Side-chain swaps in a minibinder against a putative pre-16S rRNA nuclease

The surface covered by the binder was a patch of strands, loops and helix on a putative pre-16S rRNA nuclease from the Patescibacteria group. It presented both hydrophobic and polar side chains to a helical minibinder of 93 residues. All structures and binding effects described here were model predictions, and experiments might show something different.

The target, possibly one domain of a longer protein: MKGKTTIMNMGRVLAIDYGTKRVGLATAWAGLAEPLKVIQNDGTNALYATLQAVIEEIRPELIVVGLSENEMAEQTRTFVKNLKEYLWQSMEAVPEFVFTDETLSSAEVQRKLKEAGHRDLRQEMIDHYAAAQFLQEYLDLHQSSESQ

The starting binder: PLSEDELVDALAEVAADGSLSPEQRVERAMEILRENAERGGYFPSFDGEAHSLAVRTTKKVAELKGLEDAQEIREVYRGIRAAIDEVRRERAQ

Here is the predicted structure of the unmutated complex.
Amino acid sequence: MKGKTTIMNMGRVLAIDYGTKRVGLATAWAGLAEPLKVIQNDGTNALYATLQAVIEEIRPELIVVGLSENEMAEQTRTFVKNLKEYLWQSMEAVPEFVFTDETLSSAEVQRKLKEAGHRDLRQEMIDHYAAAQFLQEYLDLHQSSESQ
Amino acid sequence: PLSEDELVDALAEVAADGSLSPEQRVERAMEILRENAERGGYFPSFDGEAHSLAVRTTKKVAELKGLEDAQEIREVYRGIRAAIDEVRRERAQ
Repeated sequence: MKGKTTIMNMGRVLAIDYGTKRVGLATAWAGLAEPLKVIQNDGTNALYATLQAVIEEIRPELIVVGLSENEMAEQTRTFVKNLKEYLWQSMEAVPEFVFTDETLSSAEVQRKLKEAGHRDLRQEMIDHYAAAQFLQEYLDLHQSSESQ
Repeated sequence: PLSEDELVDALAEVAADGSLSPEQRVERAMEILRENAERGGYFPSFDGEAHSLAVRTTKKVAELKGLEDAQEIREVYRGIRAAIDEVRRERAQ
């Protein structure tokens, strides 16, 4: 719109929906979020190495991390701290991280999927769609300020 | 019947067609969606899939037309999404 300082000129965005067993990922392009993939979380450095590979491929300038409920929020903050420490050891530049509050959208997404009648559902299909949903909500809030 | 990838290509060709009005693009996209779904081809079963289909189609349109402006790109998305949403509403009745 106006120049390289707008949200649209921030480059690519990666969203992370952290869970103790699975991590859902989404990316954004031109302010439009899309699901990317689900990564298994075995609680080891393998998760961080996989995320580093994704970050190096996508080259995001911003990583948006969803915060959910009470204890999960604390685990998510710890995950981000550990991920940043891992990336600082390996990368010349670590992308900016921000947190965004998730709505009740993950539970609502699961309920809607079950209600839709096509029930070849696996949890891995839900997690990255949930990441894309909260990323789109985040982008909509920030992009509307550009329209002024 | 079209796969998801083939449907993206078909929808993008219609959405990128400069000889059609915006209303005609939506109408043509709806026709493609209805016919493909009736033949058992890909059709989004929930909001997340509808969003993903619209975004993927919009990316193809932007590539075809060389779009770089975010407002133009979002307008393409809205047109495609409107067609998807209307057909989803029709099929839910």

Each design was made from the best design so far and compared with it. The first swapped I to K at position 73, in the binder's fourth helix, where isoleucine lay against target W29 and A30. Predicted affinity decreased, and the binder could no longer be placed reliably. A charged lysine probably suited this nonpolar patch poorly, and I73 stayed.

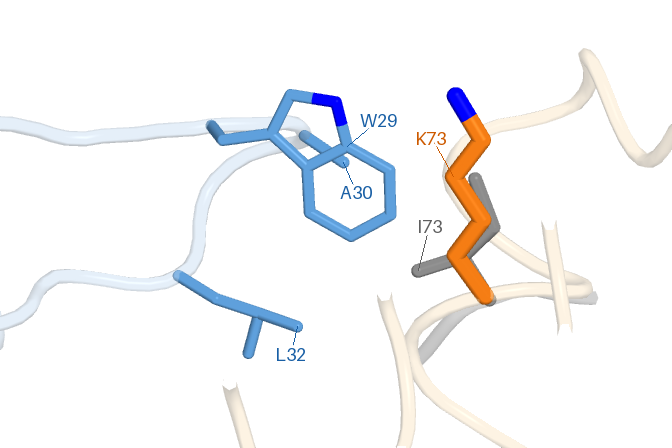
I to K at position 73, with the old side chain in gray, the new one in orange and target W29, A30 and L32 in blue. In every panel, a dashed line is a polar contact in that particular model; the text goes by what most predictions agree on, which may be fewer bonds.

The next design combined V to I at position 55, in the third helix, with A to D at position 70, in the fourth. V55 touched target L32 and E34, while A70 had no stable partner. Predicted binding was essentially unchanged, so neither swap was kept. The binder shifted, with I55 retaining the same neighbors and D70 meeting target A30.

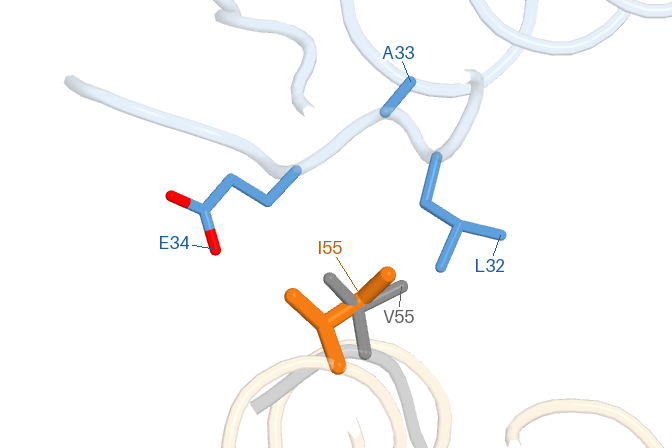
V to I at position 55, beside target L32, A33 and E34.

Swapping Q to R at position 71 altered a fourth-helix residue with no lasting hold on the target. Predicted affinity stayed about level, and Q71 remained. The arginine only grazed target S147, while binder H51 lost its hydrogen bond to target Q136.

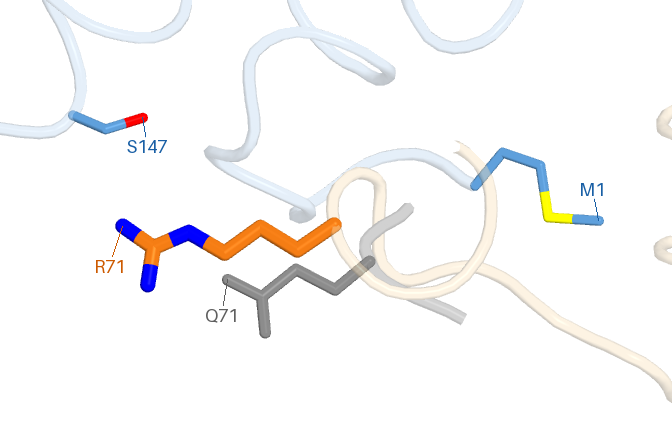
Q to R at position 71, with target M1 and S147.

Then came F to S at position 46, together with V to F at position 55. F46, in a binder loop, rested on target L113 and Y129, and V55 on target L32 and E34. The pair was predicted to impair binding and was dropped. No dependable bound arrangement emerged. Removing a ring at 46 or crowding the strand surface at 55 could each have been responsible.

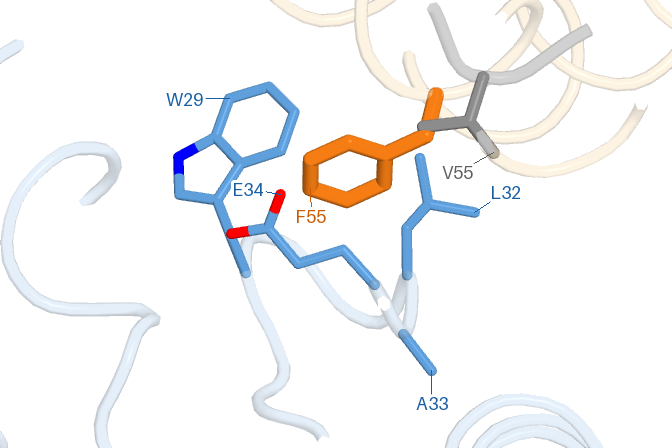
V to F at position 55, near target W29, L32, A33 and E34.

Two fourth-helix swaps followed, Q to W at position 71 and R to Y at position 74. Q71 lacked a steady partner, and R74 just brushed target M8, A30, L32 and Q143. Predicted binding was weaker, so the starting binder stood. The placement was too uncertain to show whether either large ring was at fault.

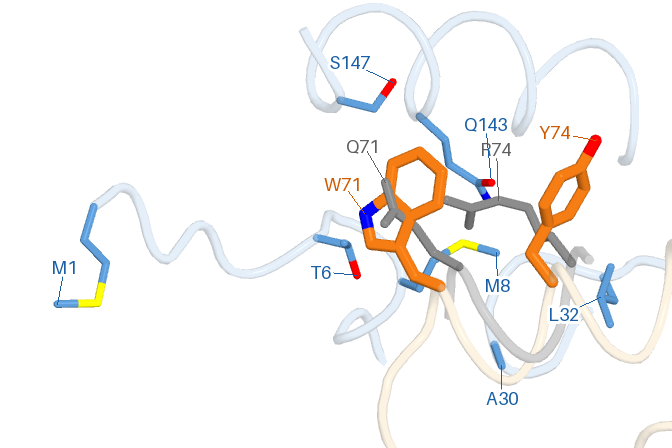
Q to W at position 71 and R to Y at position 74, with target M8, A30, L32 and Q143.

In the third helix, H to R at position 51 replaced a histidine that hydrogen-bonded to target Q136 and to the backbone of target A33. Predicted affinity increased, making this the best design so far. R51 kept the bond to Q136 but not the one to the backbone. Binder I73 gained contact with target I7, while binder S52 and V55 lost touch with target P35 and L32, respectively. The longer side chain may have let the binder settle differently, though these mixed changes gave no clear explanation.

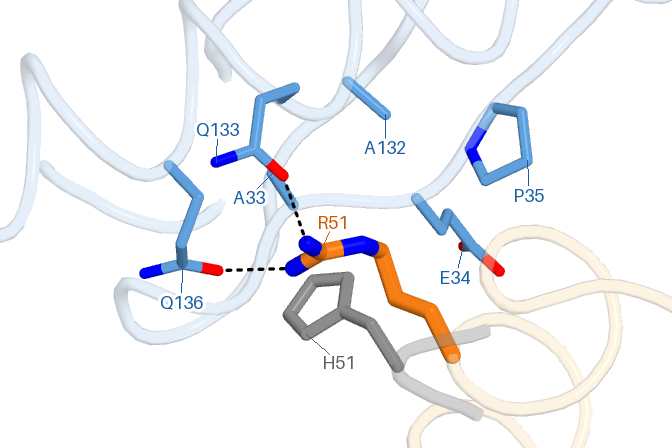
H to R at position 51, among target A33, E34, Q133 and Q136.

With R51 in place, the next swap was R to M at position 74, where arginine now leaned on target L32 and Q143. It was expected neither to help nor to hurt, and was set aside. M74 still touched L32, and binder A70 reached target T5. A positive charge at 74 seemed dispensable.

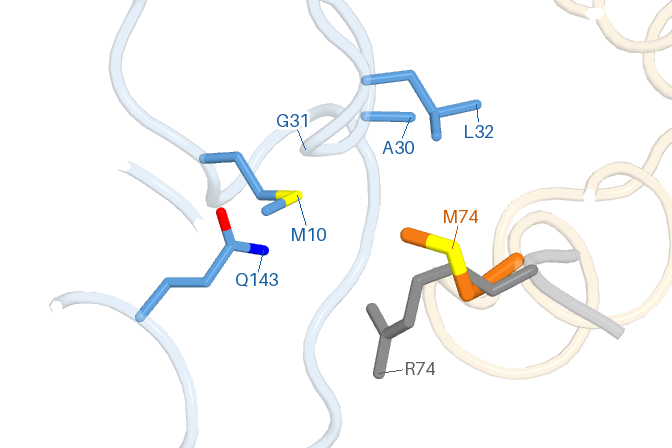
R to M at position 74, near target A30, G31, L32 and Q143.

Another design swapped S to H at position 52, a third-helix site by then without a steady contact. Predicted binding hardly moved, and serine stayed. H52 lay against target E34 and P35, and binder E49 against target Y129, a reminder that added contacts need not raise predicted affinity.

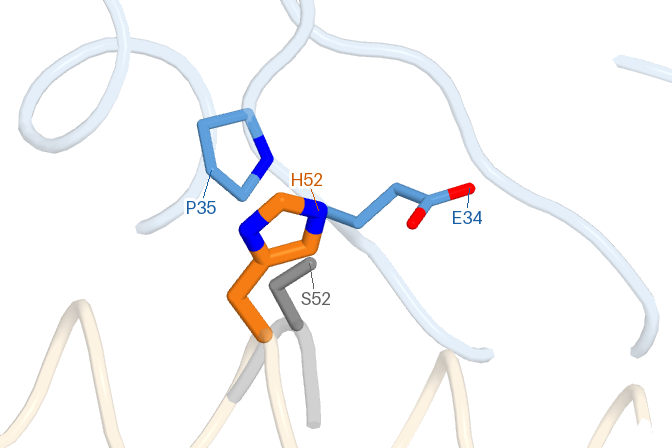
S to H at position 52, beside target E34 and P35.

S to L at position 45 was paired with I to D at position 73. The loop serine skimmed target A116 and H118, whereas I73 nestled against target I7, W29 and A30. Predicted affinity decreased sharply, and both swaps were discarded. The complex could not be modeled with confidence. As with lysine, a charge at 73 was the likely problem, although the leucine may have contributed.

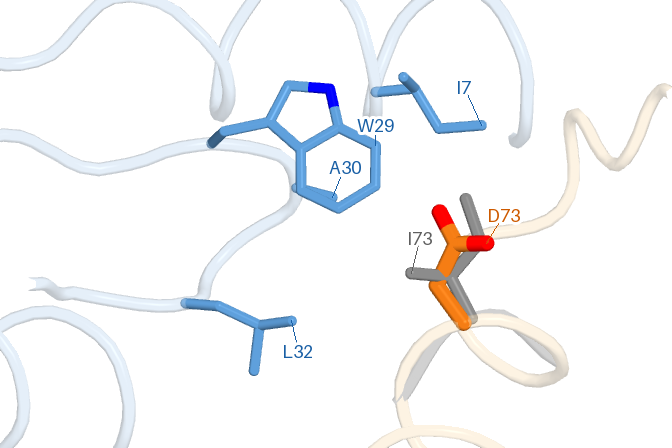
I to D at position 73, overlaid on the earlier design's pose, with target I7, W29, A30 and L32.

The following design carried V to R at position 26 and F to D at position 46. V26, in the second helix, had no regular target contact, while F46 touched target L113, H118 and Y129. Together they were predicted to diminish binding greatly, and neither was retained. There was no trustworthy pose to inspect. Trading the ring at 46 for a small polar group was again a plausible cause, but it was not tested alone.

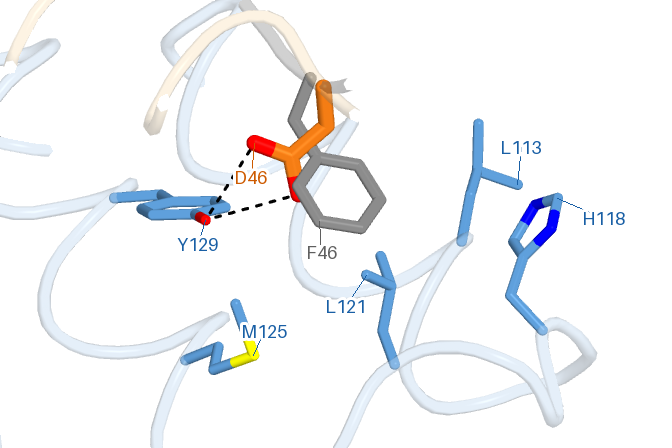
F to D at position 46, among target L113, H118, L121 and Y129.

E to R at position 4 came with R to H at position 74. E4, in the first helix, made no sustained contact, and R74 lay on target L32 and Q143. Predicted binding was stronger, and both swaps were carried forward. R4 found no partner either, but H74 hydrogen-bonded to the backbone of target A30 and sat against target G31 and L32. A compact ring able to bond with an exposed loop backbone seemed the likelier contributor, though the two effects were not separated.

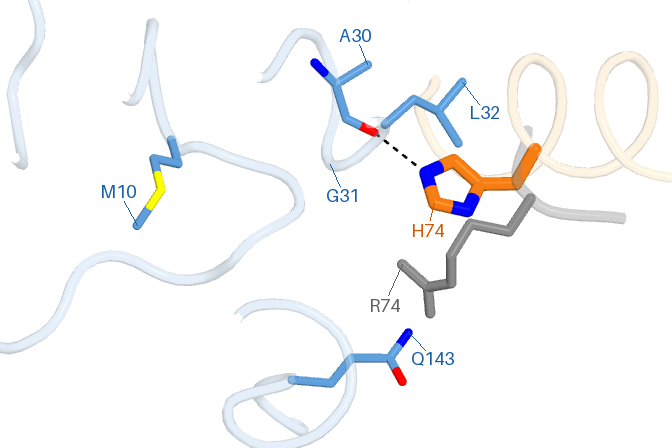
R to H at position 74, with target A30, G31, L32 and Q143.

Next door, E to S at position 75 removed a charge from a fourth-helix site that did not steadily engage the target. Predicted affinity was much the same, so E75 stayed. Serine was equally uninvolved, which probably explained the result.

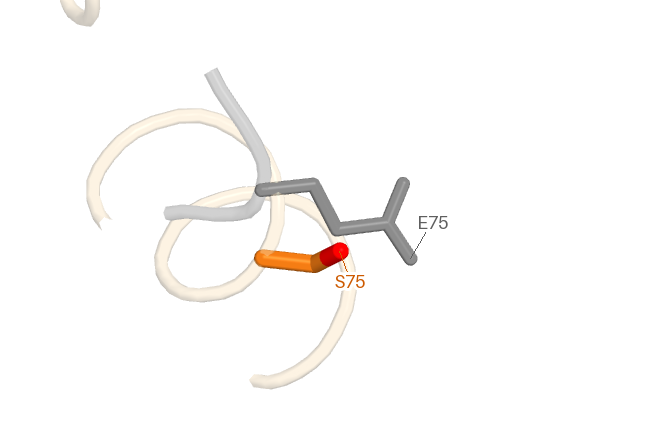
E to S at position 75, with no target residue near enough to draw.

Swapping I to V at position 73 shortened a side chain then touching target W29 and A30. This was predicted to improve binding, and valine joined the best design so far. V73 contacted target I7 and W29, suggesting that a smaller hydrophobic group fitted well there. The other changes did not explain the gain. Binder R51 lost its bond to target Q136 and approached the like-charged target K112, binder T58 left target W29, and binder K59 lost its salt bridge to target E34.

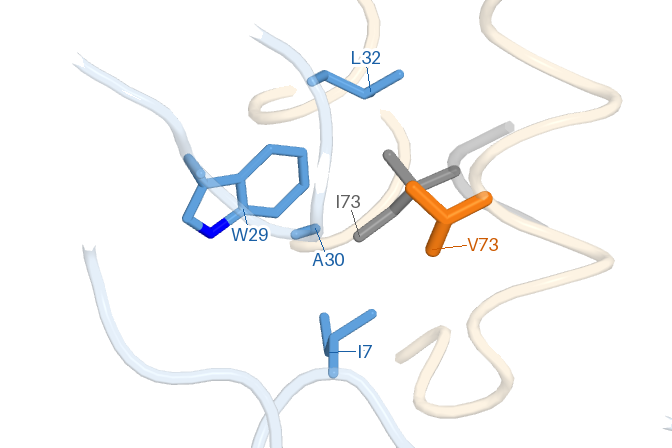
I to V at position 73, near target I7, W29, A30 and L32.

Within the third helix, E to M at position 49 accompanied A to S at position 62. E49 only grazed target Y129, and A62 rested on target W29. The combination was expected to hurt and was not kept. Both new residues had the same partners as before. Binder T58 and K59 regained their lost contacts and R51 moved away from target K112, but binder D47 lost a salt bridge to that lysine and V55 left target L32. A hydroxyl against the tryptophan may have been unfavorable, although the contacts did not settle the cause.

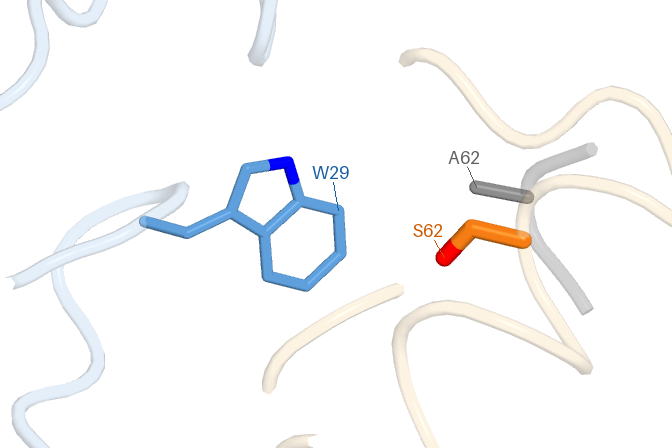
A to S at position 62, beside target W29.

F to H at position 46 was combined with E to D at position 49. F46 lay against target L113, H118 and Y129, with E49 at the fringe of that tyrosine. These swaps were predicted to boost binding, and both were adopted. H46 touched target L121 and Y129, while D49 pressed against Y129 and hydrogen-bonded to it. Binder D47 lost its salt bridge to target K112. Histidine preserved a ring, unlike serine or aspartate at 46, and the shorter acid at 49 may have met the tyrosine more neatly. Neither could be credited alone.

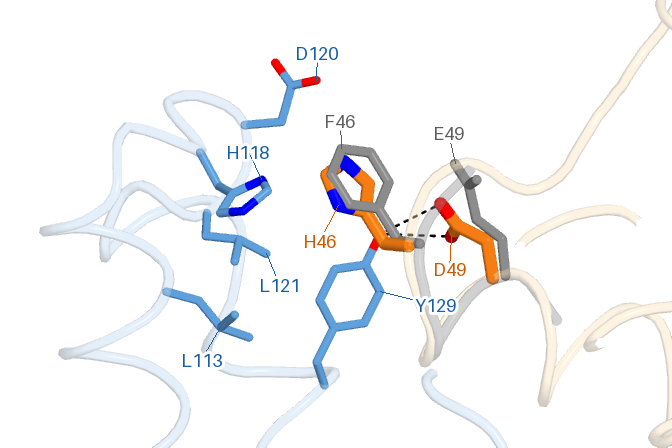
F to H at position 46 and E to D at position 49, with target L113, H118, L121 and Y129.

In the fourth helix, Y to L at position 77 replaced a tyrosine that rested on target L32. Predicted binding was far weaker, so Y77 stayed. Leucine still touched L32, but binder R51 lost a hydrogen bond to target Q133. The broad ring may have helped seat the binder, though the contacts explained little of so large a drop.

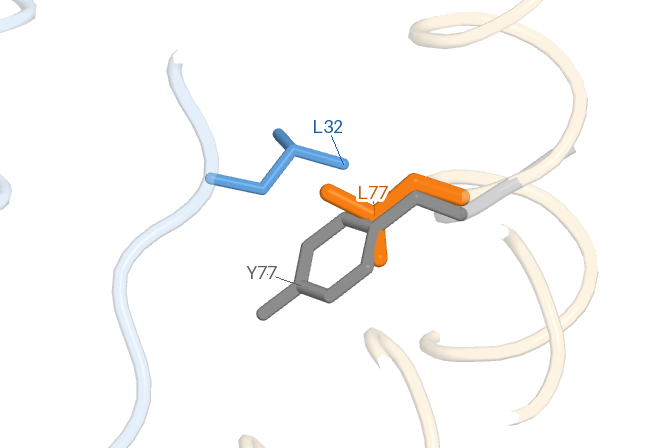
Y to L at position 77, beside target L32.

The best design overall carried the new residues R4, H46, D49, R51, V73 and H74. Its predicted binding was far stronger than that of the starting binder, and its interface was modeled with confidence.

Its sequence: PLSRDELVDALAEVAADGSLSPEQRVERAMEILRENAERGGYFPSHDGDARSLAVRTTKKVAELKGLEDAQEVHEVYRGIRAAIDEVRRERAQ

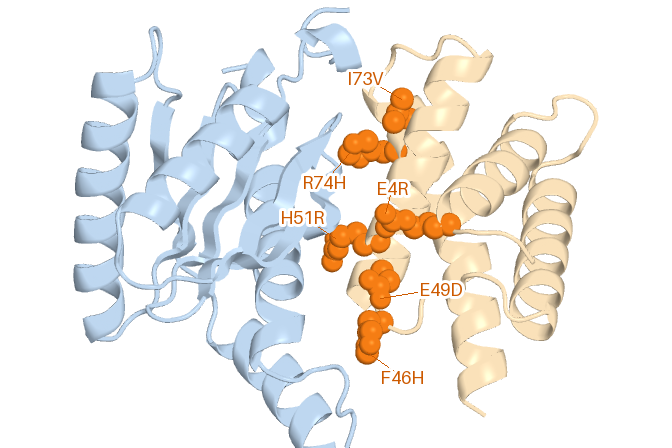
The whole complex, with the target in pale blue, the binder in pale orange and side chains that differ from the start as orange spheres.

Taken together, the predictions favored nonpolar cover for target I7, W29 and L32, supplied by binder V55, A62, V73 and the aromatic Y77. Beside this patch, they favored designs with histidine at 74, bonding to the backbone of target A30, and arginine at 51, reaching target Q133. Near target Y129, the preferred pairing was a histidine ring at 46 with a short acid at 49. Binder S52 and R56 made polar contacts with target E34, and binder residues 68 to 70 held the target's N-terminal stretch through backbone hydrogen bonds and a salt bridge. The predictions argued most directly against a charge at 73 and leucine in place of tyrosine at 77. Less certainly, since the evidence came from paired swaps, they discouraged small polar residues at 46, phenylalanine at 55, serine at 62 with methionine at 49, and bulky rings at 71 and 74 together.